# Reading a nanobody interface on a UPF0033 domain

The surface this nanobody covers is made of β-strands, the side of a helix and several loop residues, including the C-terminal tail. It belongs to a UPF0033 domain-containing protein from Alteromonadales.

Target sequence: MVFIDLTAFRCPVPLVQVKLALKKLPADETLEVALLDNGSRRDVPAFLEKQGYGVECTQDDNTCLKLLISHVSHTL

Starting nanobody: EVKLVESGGGLVQPGGSLRLSCAASGFIVSKGKVGWYRQTPGKQRDLVADIGFVGGINYGDSVKGRFTISRDNTKNTVYLQMNSLKPEDTAVYYCARRRVGPSGSYDYWGQGTQVTVSS

This is the structural model for those sequences.
Amino acid sequence: MVFIDLTAFRCPVPLVQVKLALKKLPADETLEVALLDNGSRRDVPAFLEKQGYGVECTQDDNTCLKLLISHVSHTL
Amino acid sequence: EVKLVESGGGLVQPGGSLRLSCAASGFIVSKGKVGWYRQTPGKQRDLVADIGFVGGINYGDSVKGRFTISRDNTKNTVYLQMNSLKPEDTAVYYCARRRVGPSGSYDYWGQGTQVTVSS
Repeated sequence: MVFIDLTAFRCPVPLVQVKLALKKLPADETLEVALLDNGSRRDVPAFLEKQGYGVECTQDDNTCLKLLISHVSHTL
Repeated sequence: EVKLVESGGGLVQPGGSLRLSCAASGFIVSKGKVGWYRQTPGKQRDLVADIGFVGGINYGDSVKGRFTISRDNTKNTVYLQMNSLKPEDTAVYYCARRRVGPSGSYDYWGQGTQVTVSS
């Protein structure tokens, strides 16, 4: 698992960093990301789901949004 | 412990409607992807519909315009409204959760509910 703390950054930097990290991420690994900026908290998960990545929310409060992200996997 | 319990299946005439429910426990349905799949004997389970963390929805091509997935976060339940049912919709319908964990993703399945569309 790879972790990236992006809570110090504002839109669009977190989205760009997530895209770059996913390009490097092995197909069998997960990316954990922490987000704070409201634009990024909206846009990052929306982008990920639109592209077909697996997205799980593990924390969603006033301190951050944490997501676990996987490459597209086929069910069944 | 993750559990998914389907209900609402049954026998219905062509053109009829059914509403399936998937009651979830051990996880929050709005924090990840939950969906409906269906299987006929001898075939693989096919995607019917899923709904993700931000509410993004996908439908299988054969059900677009006829089926609607939704969720009720206060009841931790995902629904499938099936309208204009056809004999080809006859299948066991499964609720499934895609969990993303530190080592990758894996699926949890309900027991299934039978839907039969027959005159």

All structures and effects on binding described here come from computation, and none has been measured. Numbering runs sequentially along each chain rather than following an antibody scheme. Target residues are always labelled as such, and all others belong to the binder.

Initially, CDR1 pairs with the backbone of target C57, CDR2 rests against the helix at target P45 and E49, and CDR3 lies across the strands, reaching target T30. Each mutant is compared with the parent sequence, meaning the best design so far, which is replaced only when a mutant improves on it.

## 1. K31N+V54N

Problem: What happens when asparagine replaces both a CDR1 lysine and a CDR2 valine?

Solution: Predicted affinity falls sharply. In the parent sequence, K31 lies against target C57 and shares a backbone hydrogen bond with it, while V54 covers target P45 and E49. The mutant cannot be placed reliably. Short polar side chains may cover these surfaces poorly, but neither mutation can be blamed individually.

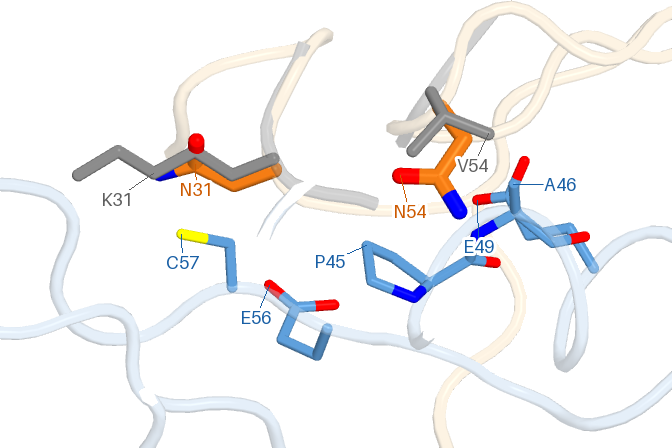
K31N+V54N is laid onto the parent pose, with old side chains gray, new ones orange and target P45, A46, E49, E56 and C57 blue. Each close-up shows one of several predicted models, with close polar atoms joined by dashes; the text follows the consensus of the predictions, so the two can differ.

## 2. S103R

Problem: How does a long, positive side chain fare in place of this CDR3 serine?

Solution: The mutation is predicted to be tolerated, without benefit. S103 only grazes target T30, and arginine finds no lasting partner, suggesting a position at the rim of the interface.

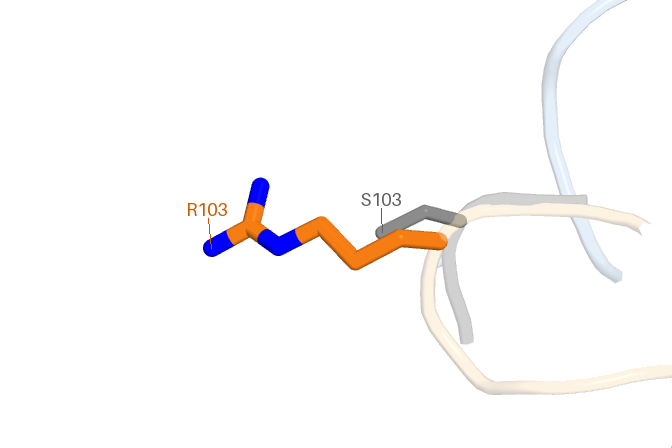
S103R is shown with no target residue near enough to draw.

## 3. G32S

Problem: What follows from giving this CDR1 glycine a small polar side chain?

Solution: The modelled interface deteriorates. Serine, like glycine, only brushes target V55 and E56. Elsewhere, the framework gains contacts with target H74 and L76, while V100 loses its packing against target G54, L68 and I69. The new tail contacts apparently do not repay that loss.

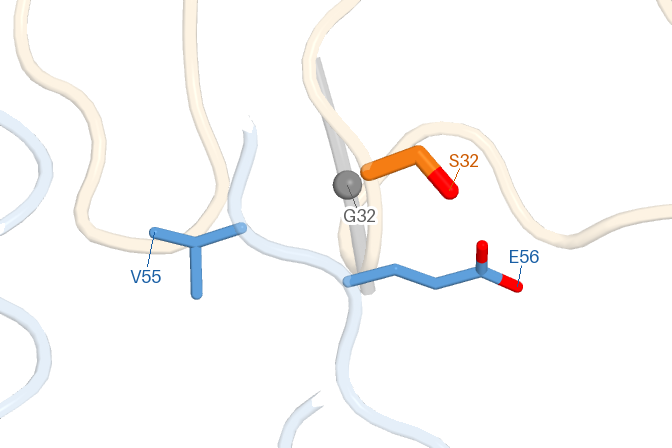
G32S is shown beside target V55 and E56.

## 4. R98L

Problem: What is the effect of exchanging this CDR3 arginine for hydrophobic leucine?

Solution: Predicted affinity rises, and R98L is carried forward. Arginine's hydrogen bond to target S73 gives way to light contact with target G54, E56 and V72. V100 loses packing against target S70, but new backbone hydrogen bonds link V100 to target E56 and G104 to target T30. Leucine may help indirectly, by letting the loop settle.

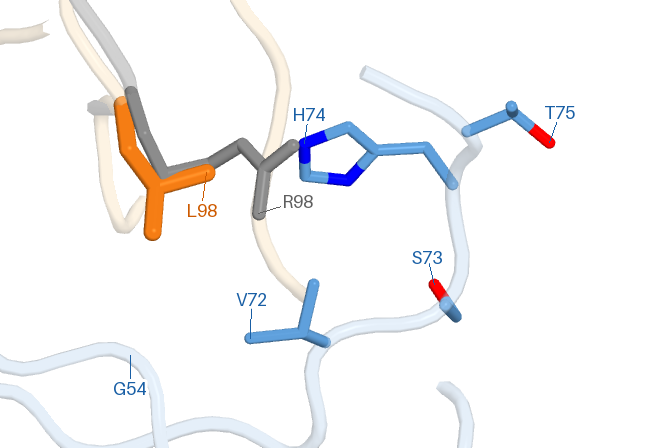
R98L appears with target G54, V72, S73, H74 and T75.

## 5. G32L+G101T

Problem: How does the design respond when glycines in CDR1 and CDR3 both acquire branched side chains?

Solution: The pair is predicted to impair binding. L32 presses against target E56, which loses its salt bridge with R97. Positions 101 and 102 both lose their backbone hydrogen bonds to target T30, although P102 now rests against it. The added packing seems a poor trade for these polar bonds, and either mutation could be responsible.

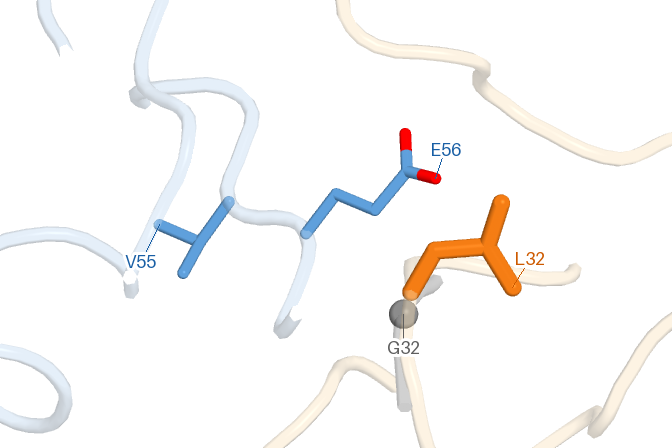
G32L is shown near target V55 and E56.

## 6. G52T

Problem: What does threonine do in place of this CDR2 glycine?

Solution: The modelled interface improves, so G52T joins the parent sequence. Glycine hardly reaches target E49, whereas threonine both lies against this helix residue and hydrogen-bonds to it. A hydroxyl group suits a carboxylate, which plausibly outweighs the lost contact between V54 and target A46.

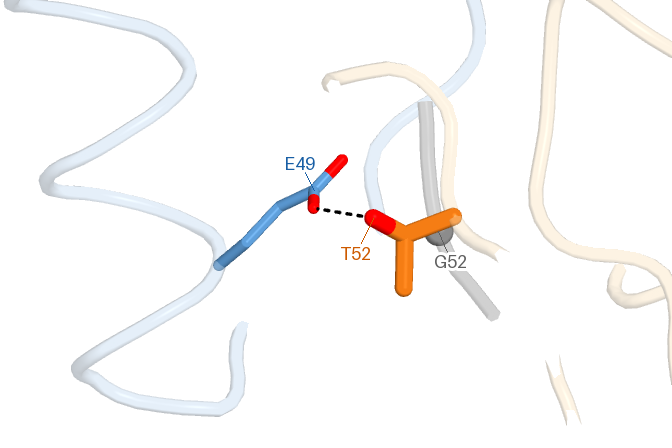
G52T is shown next to target E49.

## 7. V100F

Problem: How does an aromatic ring compare with valine in the middle of CDR3?

Solution: It is predicted to be severely damaging. V100 nestles among target G54, V55, E56, L68 and I69, with a backbone hydrogen bond to target E56. Phenylalanine keeps only target G54 and V55, adding target V72, and G101, P102 and G104 all lose their hydrogen bonds to target T30. The ring is probably too bulky for the loop to stay seated.

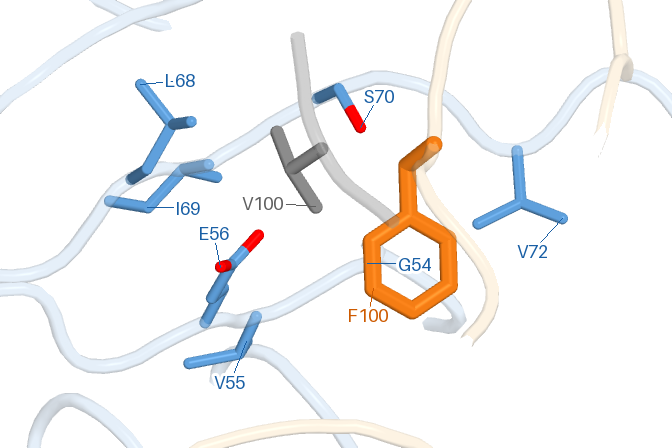
V100F appears among target G54, V55, E56, L68, I69, S70 and V72.

## 8. F53N+V54W

Problem: What results when one CDR2 residue becomes small and polar while its neighbour becomes large and aromatic?

Solution: Predicted affinity falls steeply. F53 normally spans target P45, C57 and L67, V54 meets target P45 and E49, and both form backbone hydrogen bonds to target E49. No dependable pose emerges for the mutant. Lost hydrophobic burial, crowding by tryptophan, or both could explain this.

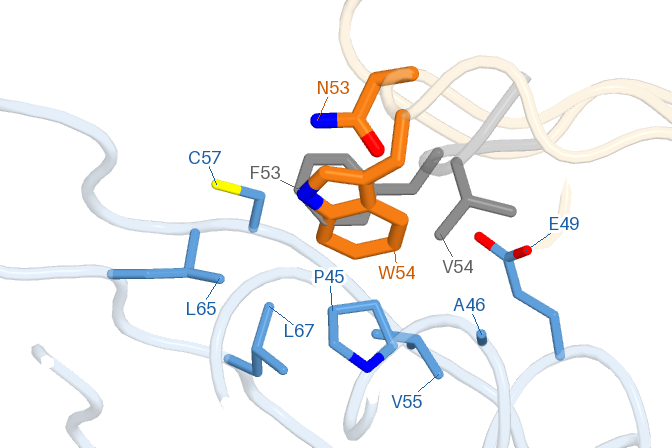
F53N+V54W is shown with target P45, A46, E49, V55, C57, L65 and L67.

## 9. S103Y

Problem: What difference does tyrosine make at this CDR3 position?

Solution: Predicted affinity stays about level, and the parent sequence stands. Both residues merely skim target D28, E29 and T30. New hydrogen bonds from S105 to target S70 and from D107 to target H74 bring no evident gain.

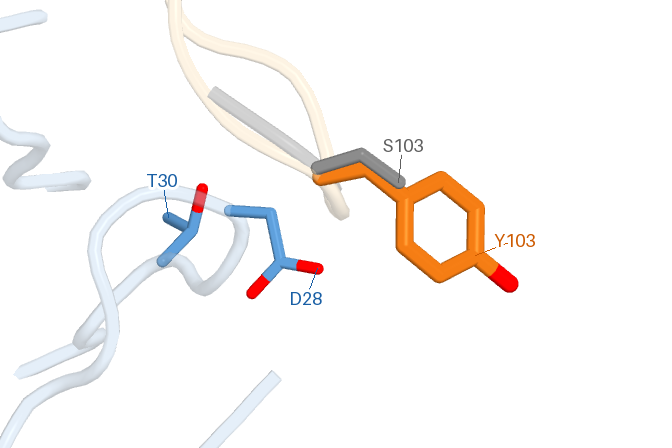
S103Y is shown near target D28 and T30.

## 10. R99L

Problem: How does leucine fare in place of the arginine next to V100 in CDR3?

Solution: This mutation is predicted to impair binding. A salt bridge with target E56 dwindles to a glancing contact, and V100 loses its backbone hydrogen bond to the same glutamate. Disturbance of that neighbouring bond may matter more than the missing charge.

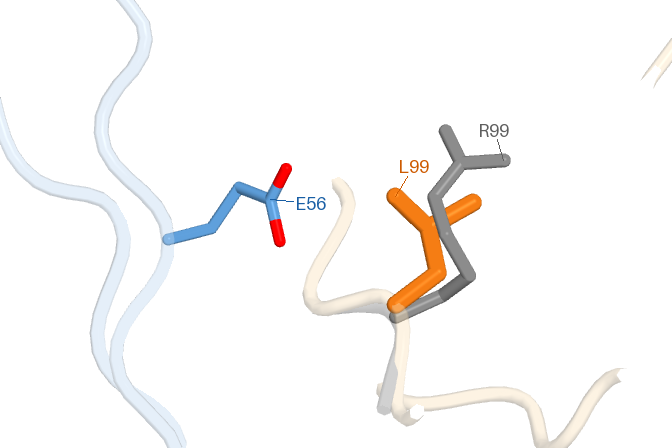
R99L appears beside target E56.

## 11. D107T

Problem: What happens when threonine replaces a negative charge late in CDR3?

Solution: The modelled interface is about as good as before, and the mutation is not kept. Aspartate has only a marginal contact with target H74, and threonine has no persistent one. Although S105 gains a hydrogen bond to target S70, position 107 seems to contribute little.

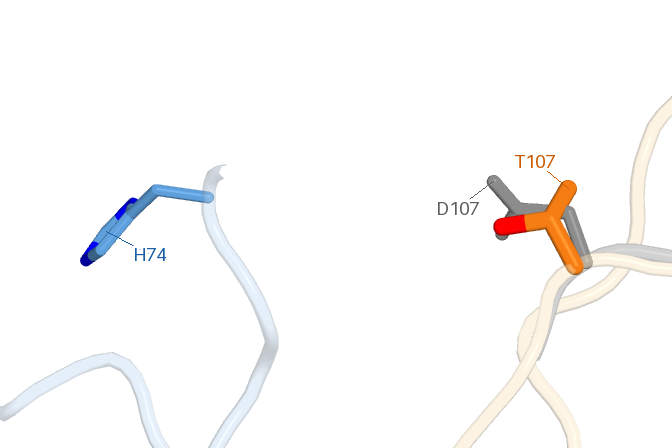
D107T is shown with target H74.

## 12. V100N

Problem: What does a polar amide of roughly valine's size do at this CDR3 site?

Solution: The modelled interface deteriorates greatly. The pose shifts, leaving N100 against target G54 and V72, away from target L68 and I69. N100 and R99 form backbone hydrogen bonds to target S70, but the loop's bonds to target T30 disappear. This largely nonpolar patch probably suits an amide poorly.

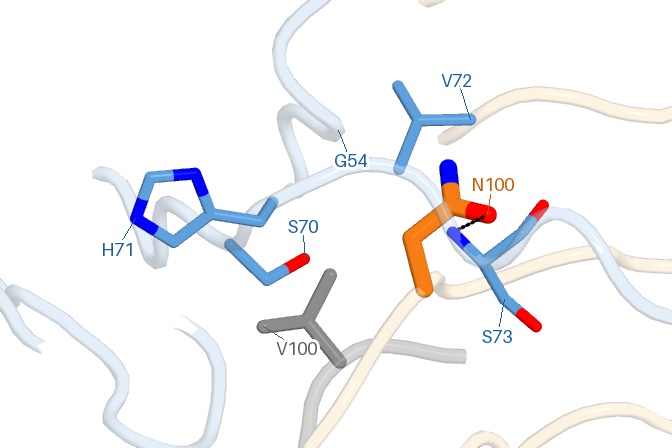
V100N is shown with the old binder laid onto the new pose, near target G54, S70, H71, V72 and S73.

## 13. G104N

Problem: How does the design respond to asparagine in place of this CDR3 glycine?

Solution: Predicted affinity falls. N104 leans on target H74 instead of hydrogen-bonding to target T30, and G101 and P102 lose their bonds there too. Extra packing elsewhere does not compensate. Glycine may permit a backbone shape that keeps this stretch aligned with the target.

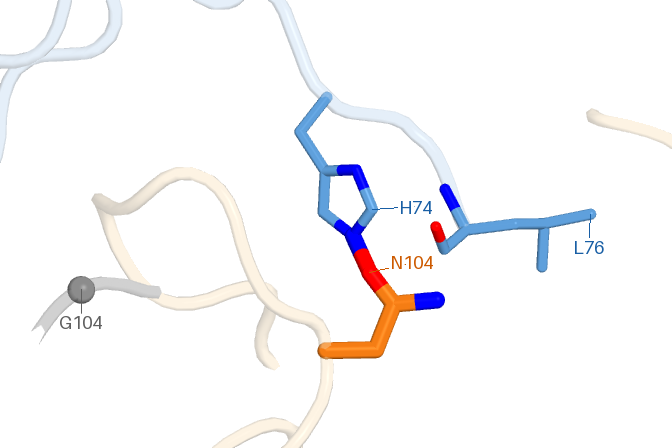
G104N is shown with the old binder laid onto the new pose, beside target H74 and L76.

## 14. L98T

Problem: What follows when the CDR3 leucine becomes a smaller, more polar threonine?

Solution: The change is predicted to be damaging. Leucine's light contacts with target G54, E56 and H74 vanish, while R99 gains packing against target E56. These small differences explain little, though leucine's advantage over both arginine and threonine suggests a preference for a hydrophobic side chain.

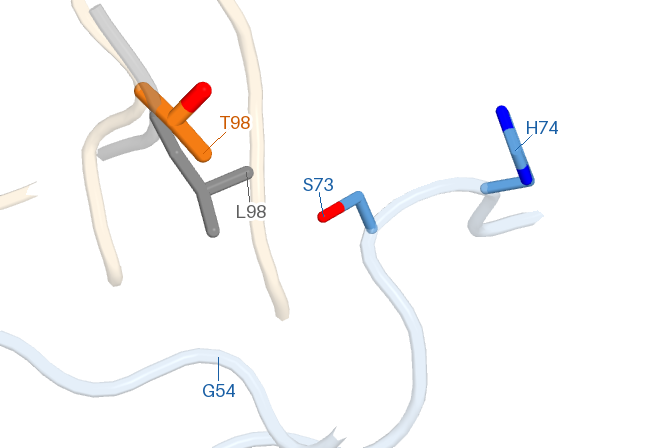
L98T appears with target G54, S73 and H74.

## 15. R99S+S103Y

Problem: What is the result of shortening one CDR3 side chain to serine while enlarging another to tyrosine?

Solution: The pair is predicted to be advantageous, and both mutations are kept. S99 gives up the salt bridge and scarcely reaches target E56, while Y103 brushes target D28 and T30. Since S103Y alone is neutral in the same parent sequence, R99S appears to supply the gain, at least alongside tyrosine. The contacts do not explain why, although V100 keeps the backbone hydrogen bond that it loses with R99L.

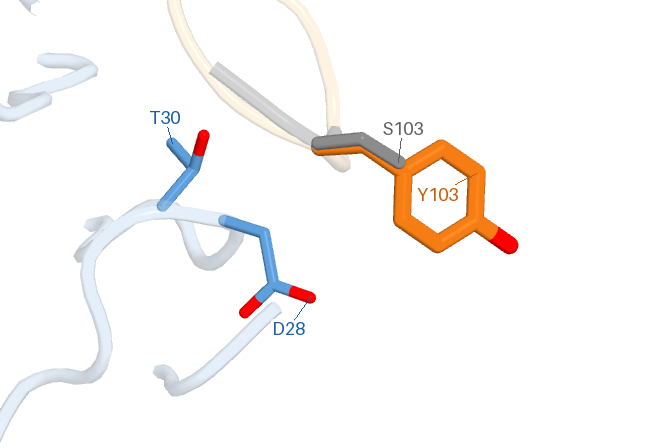
S103Y is drawn beside target D28 and T30.

## 16. T52E+V100L

Problem: How does a glutamate in CDR2 fare together with a leucine in CDR3?

Solution: Together they are predicted to impair binding severely. E52 loses threonine's hydrogen bond and brings a negative charge close to target E49. L100 retains valine's contacts and adds target S70. Charge repulsion is the likelier cause, but neither mutation is tested alone.

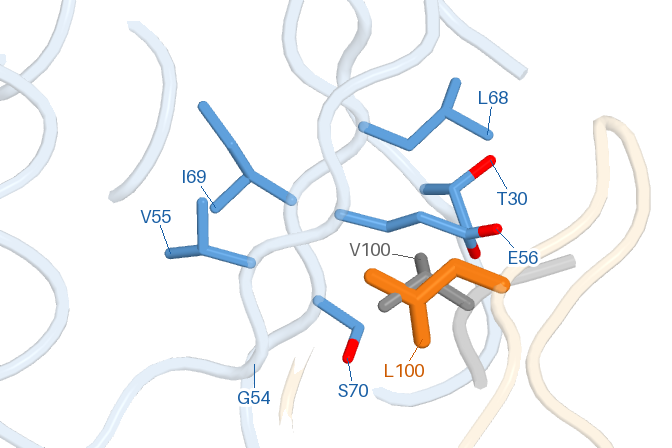
V100L is shown among target T30, G54, V55, E56, L68, I69 and S70.

## What this target wants from a binder

The best design is mutant 15, carrying G52T+R98L+R99S+S103Y. Its interface is confidently modelled, and its predicted affinity is far above that of the starting nanobody.

Final sequence: EVKLVESGGGLVQPGGSLRLSCAASGFIVSKGKVGWYRQTPGKQRDLVADITFVGGINYGDSVKGRFTISRDNTKNTVYLQMNSLKPEDTAVYYCARLSVGPYGSYDYWGQGTQVTVSS

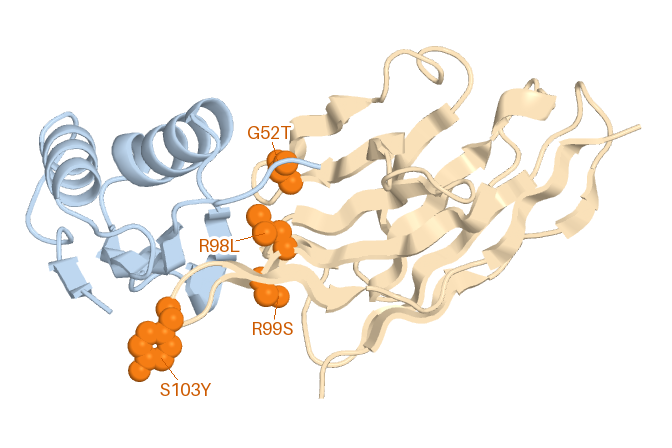
The whole final complex shows the target in pale blue, the binder in pale orange and side chains that differ from the start as orange spheres.

At the helix, the predictions favor threonine at position 52 as a partner for target E49, beside hydrophobic F53 and V54. Along the strands, they favor compact, nonpolar V100 and a loop whose G101, P102 and G104 hydrogen-bond to target T30. K31 against target C57 and the salt bridge from R97 to target E56 persist, though the individual roles of K31, F53, V54, R97 and G101 are not isolated.

Around this core, the models prefer glycine at 32, leucine at 98 and serine at 99 when paired with Y103, while positions 103 and 107 tolerate the changes tried. They argue against an aromatic ring or amide at 100, against changes that cost CDR3 its hydrogen bonds to target T30, and probably against a negative charge facing target E49.